# Shaping a nanobody against a DUF4404 protein

The starting design is a nanobody that lies against the helices of a DUF4404 domain-containing protein from Methylococcaceae.

Target: MAEKEVSEALFKLRTEVEKLEQGHPELRNKLEGLLEKLENRFEAGADGQHLQLVDEVRETVERFEVEHPTATAVVAEFLQVLSSIGV

Starting nanobody: QVKLQESGGGLVQPGGSLRLSCASSVPVSSLSFTGWYRQAPGKQRELVAGIYRNGYAYYADSVKGRFTISRDDAKNTVFLQMNSLTTEDTAVYYCNALLRIRGRRSSYWGQGTQVTVSS

Computed backbone of the complex, before any changes:
């Protein structure tokens, strides 16, 4: 996946995280932490290692979806954008 | 401590242009991400444009084609050029920057600059 498409997806993930600021601040902070890990991995530039991180983040966010049923629309969109990075 | 100072806001007629500046106390080339956010009265804060350290810029759909974010390393400043402004662009605009120090990320915000689009 080209560097431009990855950073575009990361920007979209950030826009989804910001939607949680008022209603779900604890979830917003958890997703922000995961997004920061993804962004750090992207800055490092290694393709193979970012795919393992994407899988770990996906599994974690799927648990958040179960734990936060009032935020499922934002979490589902986060997961959809996340899948566009990892294959 | 990173400090960000926005400037360039003001009153402008619809169809006009403004250029916002975000001056940084650290090299802007070292910022992992710099974003412009806006918040209109009674609305949630919105990320409208961002630029990553690699130089790629991205935009919210509402401003694509009208706004351009850029980074000037020599001036240590991130700019937002806003063209074809409408009354719906009226908001306080905030600069936000993410910087990694020893593997930790910190987020820094400016105080904001008012943009008012009115005839």
């Amino acid at each position: 996946m080209a560097e431009k498409e990855v950073s575009e997806a990361l920007f979209k993930l950030r826009t989804e995280v910001e939607k949680l600021e008022q209603g779900h601040p604890e979830l917003r902070n958890k997703l922000e932490g995961l997004l920061e890990k993804l962004e750090n991995r992207f800055e490092a530039g290694a393709d193979g290692q970012h795919l393992q991180l994407v899988d770990e983040v996906r599994e974690t966010v799927e648990r958040f979806e179960v734990e936060h049923p009032t935020a499922t629309a934002v979490v589902a969109e986060f997961l959809q954008v996340l899948s566009s990075i990892g294959v | 401590q990173v400090k960000l100072q926005e400037s360039g806001g003001g009153l402008v007629q619809p169809g006009g242009s403004l250029r916002l500046s975000c001056a940084s106390s650290v090299p802007v080339s070292s910022l992992s991400f710099t974003g412009w956010y806006r918040q209109a009265p009674g609305k949630q804060r919105e990320l409208v444009a961002g630029i990553y350290r690699n130089g790629y810029a991205y935009y919210a759909d509402s401003v694509k084609g009208r706004f351009t974010i850029s980074r000037d390393d020599a001036k240590n400043t991130v700019f937002l050029q806003m063209n074809s402004l409408t009354t719906e662009d009226t908001a306080v605009y905030y600069c936000n920057a993410l910087l990694r120090i020893r593997g930790r990320r910190s987020s820094y915000w400016g105080q904001g600059t008012q943009v008012t689009v009115s005839s």

Numbering runs sequentially along each chain, without an antibody scheme. All structures and reported effects on binding come from computation, not experiment.

The nanobody's Phe33, Leu47, Tyr52 and Tyr58 gather around target Phe11, while Asn54 and Tyr56 reach target Glu3. Framework Arg45 forms a salt bridge with target Glu18. In CDR3, Arg100 and Arg105 face a patch comprising the target's Glu36, Glu39, Asn40 and Glu43. This design is the current lead to begin with, and all mutations are in the nanobody.

## 1. Positions 52 and 56

What happens with leucine in place of Tyr52 and aspartate in place of Tyr56, both in CDR2?

The mutant scores far below the current lead and cannot be docked reliably. Tyr52 had rested against the target's Ser7, Leu10 and Phe11, and Tyr56 against its Glu3 and Lys4. Both rings go, and an acid arrives near Glu3, so either mutation could be responsible.

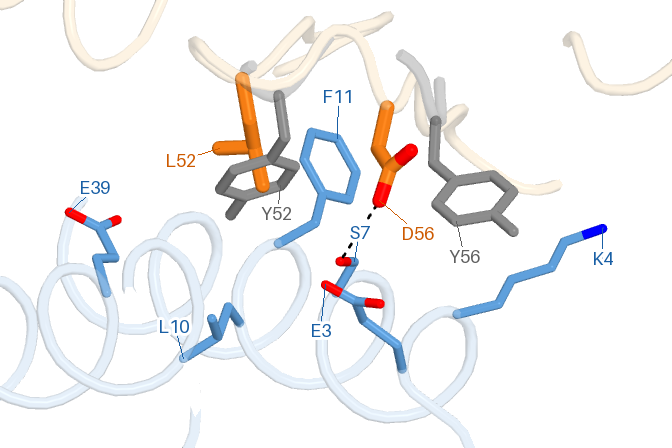
Leucine in place of Tyr52 and aspartate in place of Tyr56 near target Glu3, Lys4, Ser7 and Phe11, with old side chains gray, new ones orange and target residues blue. Only one of the repeated predictions is pictured each time, with dashes for its possible hydrogen bonds; a bond that most other predictions lack is treated as absent in the text.

## 2. Positions 32 and 52

How does the design fare with asparagine in place of Ser32, in CDR1, and phenylalanine in place of Tyr52?

The modelled interaction gets much weaker, with no dependable pose. Ser32 had hydrogen-bonded to target Glu43, and Tyr52 to the backbone of target Phe11. Phenylalanine keeps the ring without its hydroxyl, which may matter, though the accompanying mutation clouds the comparison.

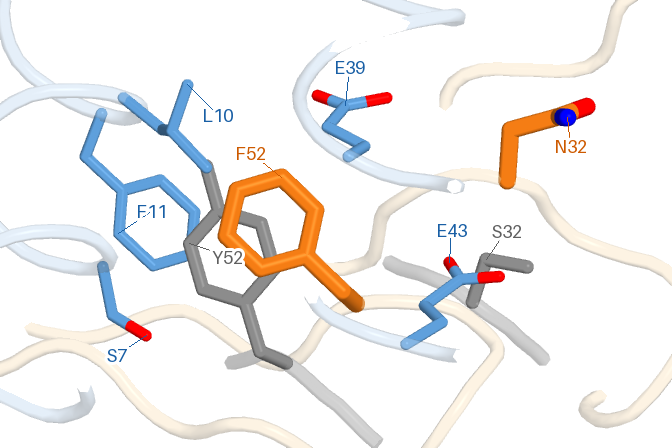
Phenylalanine in place of Tyr52 and asparagine in place of Ser32, beside target Phe11, Glu39 and Glu43.

## 3. Positions 54 and 58

What follows from aspartate in place of Asn54 and phenylalanine in place of Tyr58, both in CDR2?

This mutant scores far below the current lead, and its placement is uncertain. Asn54 had hydrogen-bonded to target Glu3, which an aspartate could repel. Phenylalanine also lacks the hydroxyl available for Tyr58's hydrogen bonds around target Lys4, Ser7 and Glu8.

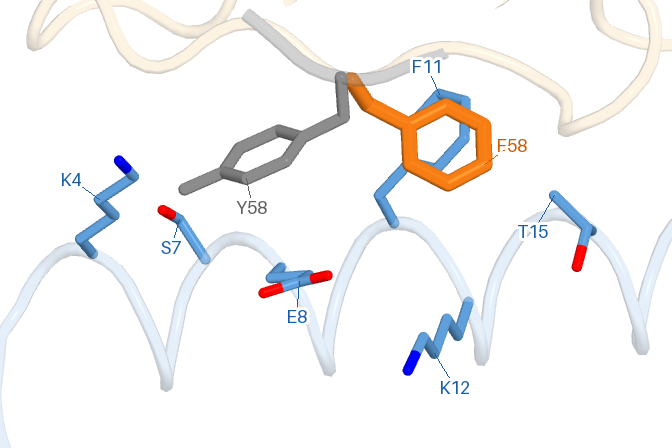
Phenylalanine in place of Tyr58, laid onto the earlier pose beside target Lys4, Ser7, Glu8 and Phe11.

## 4. Positions 53 and 105

What comes of lysine in place of Arg53, in CDR2, and threonine in place of Arg105?

The modelled interaction gets stronger, and this mutant becomes the current lead. Lys53 forms a salt bridge with target Glu43, which Arg53 only grazed. Thr105 keeps contact with target Glu36, giving up the arginine's salt bridges but also its proximity to positively charged target Arg14. Tyr52 and Asn54 gain hydrogen bonds to target Glu39 and Ser7, respectively. Better charge placement may explain the joint gain.

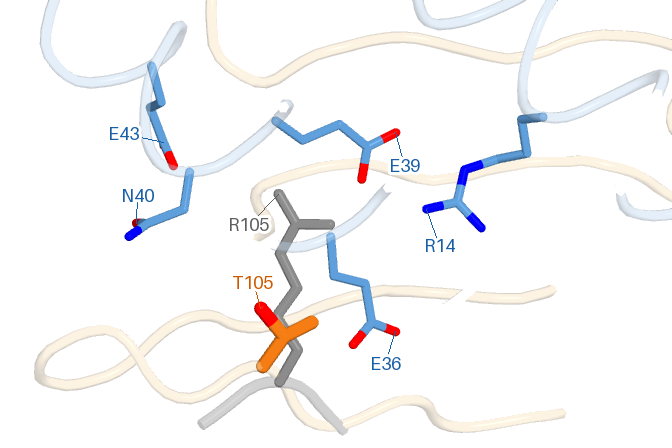
Threonine in place of Arg105, near target Arg14, Glu36, Glu39 and Asn40.

## 5. Positions 59 and 100

What is the effect of glycine in place of Tyr59, in CDR2, and phenylalanine in place of Arg100?

The mutant scores above the current lead and replaces it. Position 59 stays peripheral, while Phe100 lies across the target's Glu39, Asn40 and Glu43. Broader packing may compensate for losing the salt bridges from both Arg100 and Lys53 to Glu43, although neither mutation is tested alone.

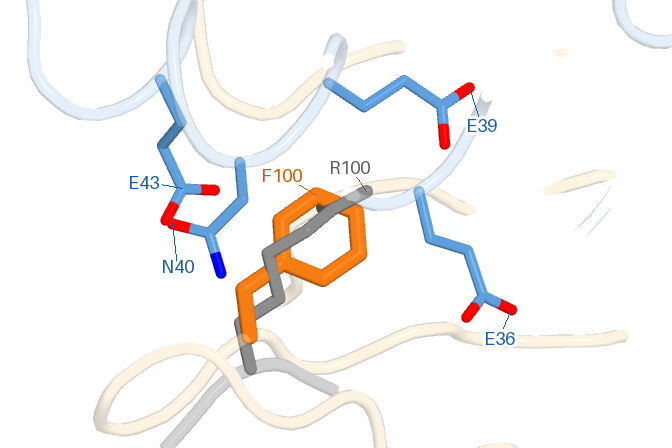
Phenylalanine in place of Arg100, beside target Glu39, Asn40 and Glu43.

## 6. Positions 52, 53, 54 and 100

Consider valine in place of Tyr52, leucine in place of Lys53, isoleucine in place of Asn54 and tyrosine in place of Phe100. What results?

The modelled interaction becomes far weaker, and no trustworthy pose emerges. The hydrophobic CDR2 side chains cannot reproduce the hydrogen bonds to target Glu3, Ser7, Phe11 and Glu39. That is a plausible cause, and it masks any effect of Tyr100.

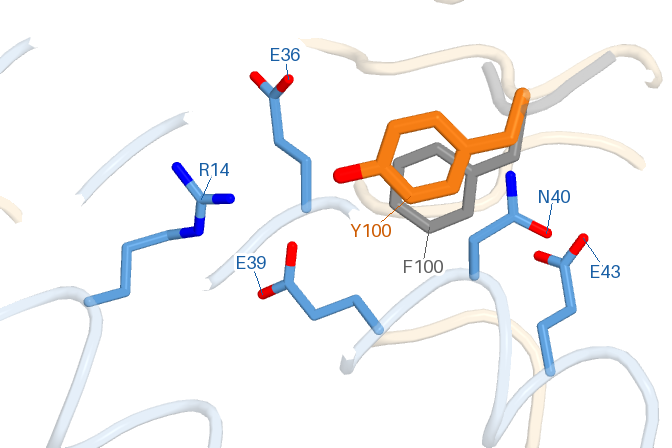
Tyrosine in place of Phe100, laid onto the earlier pose near target Glu39, Asn40 and Glu43.

## 7. Positions 58, 59, 100 and 101

What about phenylalanine in place of Tyr58, threonine in place of Gly59, asparagine in place of Phe100 and threonine in place of Ile101?

This combination scores above the current lead and is carried forward. Phe58 loses the tyrosine's hydrogen bonds but lies against the target's Lys4, Ser7, Glu8 and Phe11. Asn100 and the backbone of nanobody Gly103 hydrogen-bond to target Asn40, and Lys53 regains its salt bridge. Neither new threonine makes appreciable contact. The credit cannot be divided, but Phe58's acceptability here casts suspicion on Asp54 in mutant 3.

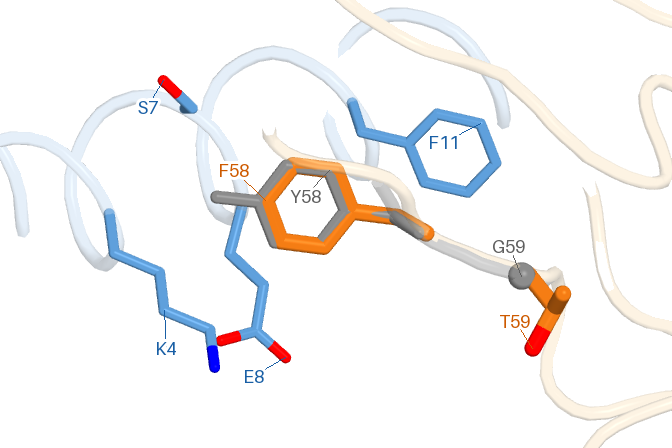
Phenylalanine in place of Tyr58 and threonine in place of Gly59, near target Lys4, Ser7, Glu8 and Phe11.

## 8. Positions 32 and 58

How do leucine in place of Ser32 and glycine in place of Phe58 change things?

The modelled interaction gets weaker. Leu32 touches target Glu39 and Glu43 but loses serine's hydrogen bond. Gly58 merely brushes target Phe11, and Tyr56's new contacts with target Ser7 and Glu8 apparently do not make up for the losses.

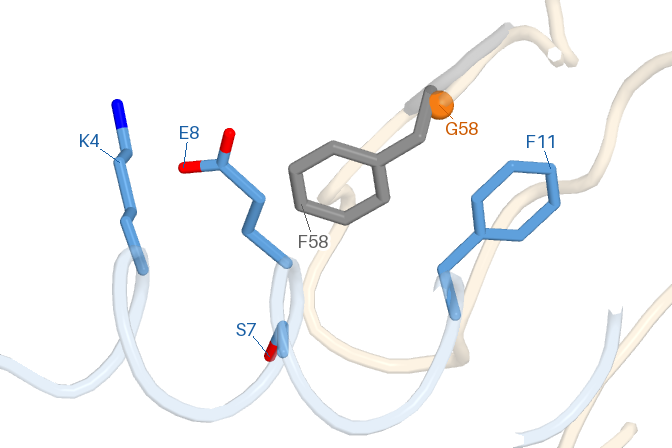
Glycine in place of Phe58, beside target Lys4, Ser7, Glu8 and Phe11.

## 9. Positions 32 and 58

Where does the design land with phenylalanine in place of Ser32 and proline in place of Phe58?

It scores far below the current lead. Phe32 trades a hydrogen bond for contact with the target's Glu39, Phe42 and Glu43. Pro58 reaches only target Phe11, and Tyr52 loses its hold on target Leu10 and its hydrogen bond to Glu39. Proline may also strain the backbone.

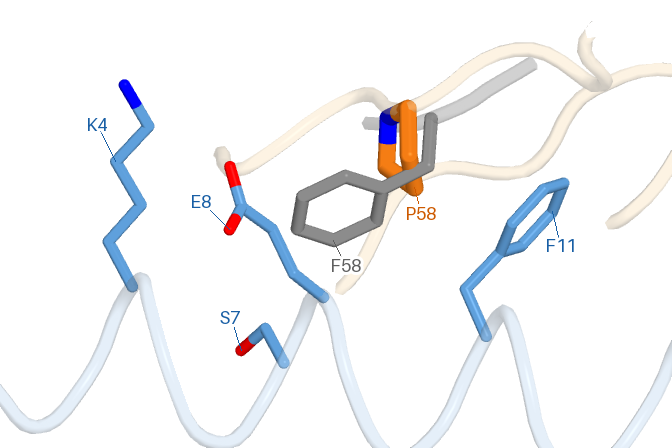
Proline in place of Phe58, near target Ser7, Glu8 and Phe11.

## 10. Positions 58 and 98

What does proline in place of Phe58 do alongside arginine in place of Leu98, in CDR3?

The modelled interaction gets much weaker. Leu98 had been marginal, whereas Arg98 forms salt bridges with target Glu32 and Glu36 while crowding the like-charged Arg14. Pro58 again touches only target Phe11, and the same Tyr52 contacts disappear, pointing to proline as a shared problem.

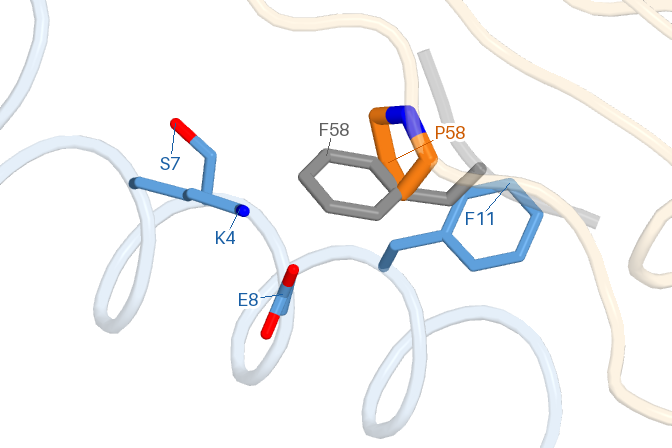
Proline in place of Phe58, with target Lys4, Ser7, Glu8 and Phe11.

## 11. Positions 33 and 53

What happens given glycine in place of Phe33, in CDR1, and tyrosine in place of Lys53?

The mutant scores far below the current lead, without a credible docking arrangement. Glycine removes the ring that met target Phe11 and Arg14, and tyrosine removes the charge paired with target Glu43. Either loss could unsettle the interface.

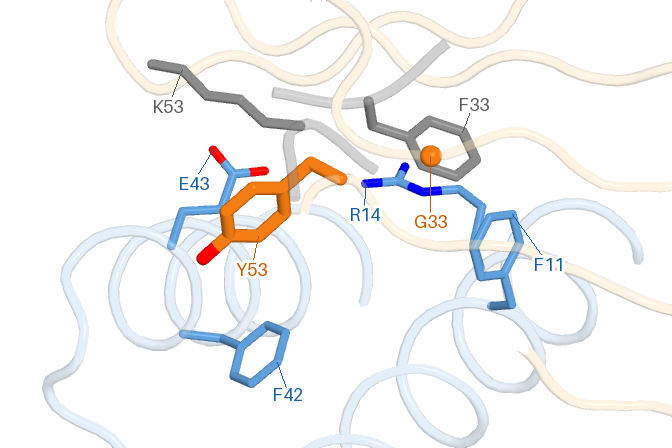
Tyrosine in place of Lys53 and glycine in place of Phe33, near target Phe11, Arg14 and Glu43.

## 12. Positions 52 and 59

How does the design respond to glutamine in place of Tyr52 and valine in place of Thr59?

Its modelled interaction is far weaker, and the pose becomes unreliable. Position 59 has little contact and has accommodated very different residues, so Tyr52's loss is the likelier cause. Glutamine can hydrogen-bond, but offers no ring to cover target Leu10 and Phe11.

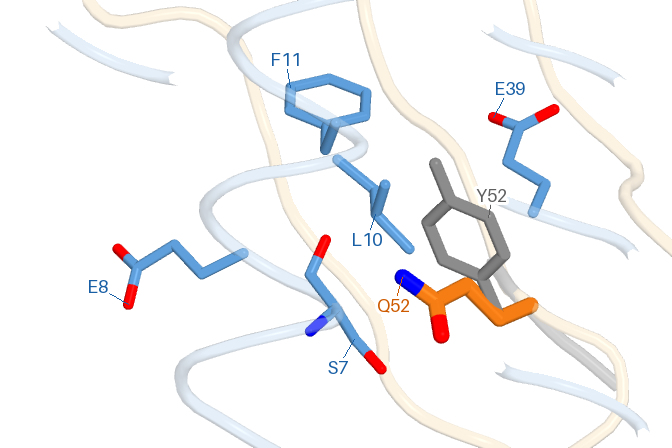
Glutamine in place of Tyr52, laid onto the earlier pose beside target Ser7, Leu10, Phe11 and Glu39.

## 13. Positions 33 and 58

What do glutamate in place of Phe33 and asparagine in place of Phe58 bring?

Together they score below the current lead. Glu33 forms a salt bridge with target Arg14 but sits near the like-charged Glu39, and Asn58 hydrogen-bonds to target Ser7. Both Tyr52 and position 33 lose their packing against target Phe11, suggesting that these polar gains are a poor exchange for aromatic cover.

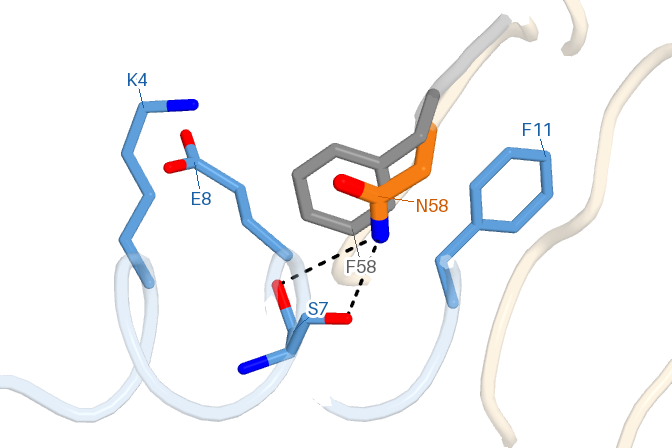
Asparagine in place of Phe58, beside target Ser7, Glu8 and Phe11.

## 14. Positions 32, 54, 56 and 58

Take isoleucine in place of Ser32, histidine in place of Asn54, phenylalanine in place of Tyr56 and arginine in place of Phe58. What follows?

The modelled interaction weakens greatly. Phe56 and Arg58 preserve much of the local contact, but Ile32 loses the hydrogen bond to target Glu43, and His54 those to target Glu3 and Ser7. Nanobody Gly103 and Thr105 also stop hydrogen-bonding to target Asn40. The damage may be cumulative.

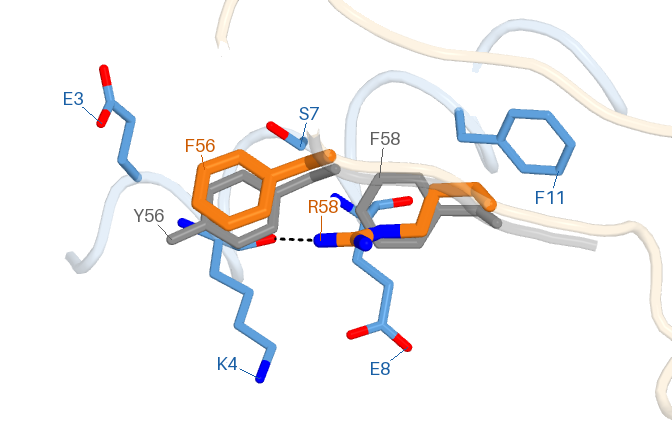
Arginine in place of Phe58 and phenylalanine in place of Tyr56, near target Glu3, Lys4, Ser7 and Phe11.

## 15. Positions 58 and 105

What results from asparagine in place of Phe58 and leucine in place of Thr105?

This mutant scores below the current lead. Asn58 retains target Glu8 and Phe11 but lets go of Lys4 and Ser7. Leu105 touches target Glu36 and Asn40 without threonine's hydrogen bond. Both losses may contribute.

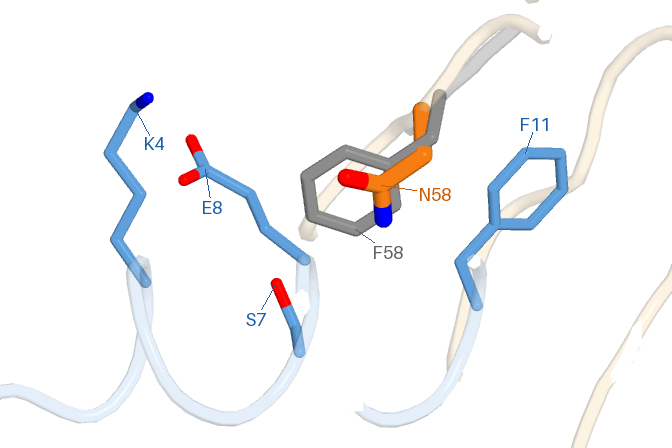
Asparagine in place of Phe58, with target Lys4, Ser7, Glu8 and Phe11.

## 16. Positions 54 and 105

How does the design do with glycine in place of Asn54 and asparagine in place of Thr105?

The modelled interaction gets much weaker. Asn105 reproduces threonine's contact with target Glu36 and hydrogen bond to Asn40, whereas Gly54 loses touch with the target. The missing hydrogen bonds to target Glu3 and Ser7 are therefore the more likely cause.

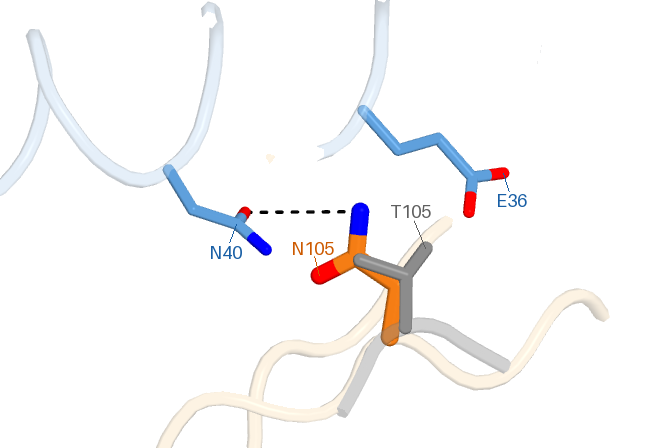
Asparagine in place of Thr105, beside target Glu36 and Asn40.

## 17. Positions 58, 59, 100 and 105

What is the outcome of proline in place of Phe58, tyrosine in place of Thr59, arginine in place of Asn100 and arginine in place of Thr105?

The mutant scores far below the current lead. Pro58 abandons target Lys4 and Ser7, while Tyr59 stays peripheral. Arg100 loses the hydrogen bond to target Asn40, and Arg105 bridges to target Glu39 but again approaches Arg14. Tyr52 loses packing too, as in the other proline mutants, so the arginines cannot be singled out.

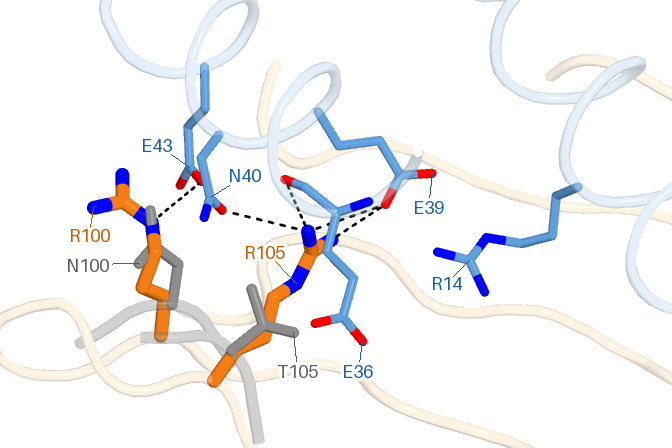
Arginine in place of both Thr105 and Asn100, near target Arg14, Glu36, Glu39 and Asn40.

## What this target wants from a binder

Mutant 7 is the best overall, scoring far above the start with a confidently predicted interface. It carries Lys53, Phe58, Thr59, Asn100, Thr101 and Thr105.

Final nanobody: QVKLQESGGGLVQPGGSLRLSCASSVPVSSLSFTGWYRQAPGKQRELVAGIYKNGYAFTADSVKGRFTISRDDAKNTVFLQMNSLTTEDTAVYYCNALLNTRGRTSSYWGQGTQVTVSS

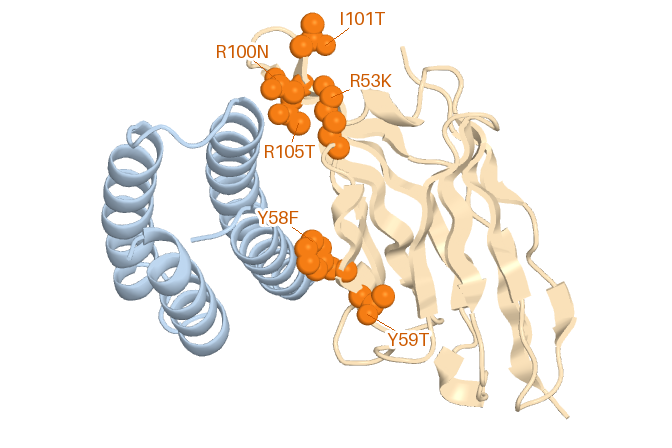
The final complex, with the target pale blue, the nanobody pale orange and side chains that differ from the start as orange spheres.

The predictions favor aromatic cover around target Phe11, supplied by the nanobody's Phe33, Tyr52 and a ring at position 58. Every mutant lacking Tyr52 loses a reliable pose, although each also carries other mutations. Framework Leu47 and Arg45, never varied, extend the interface to target Thr15, Glu18 and Glu21.

Around that core, the predictions favor well-placed polar groups: Asn54 for target Glu3 and Ser7, Ser32 and Lys53 for target Glu43, and neutral Asn100 and Thr105 for target Asn40. Tyr56 covers target Glu3 and Lys4, while positions 59 and 101 make little or no contact.

They disfavor nonaromatic residues at position 58, particularly proline, and replacements for Asn54 that forfeit its hydrogen bonds. Acids facing target Glu3 or Glu39 and arginines crowding target Arg14 also look risky: despite this target's many glutamates, added salt bridges do not ensure stronger predicted binding.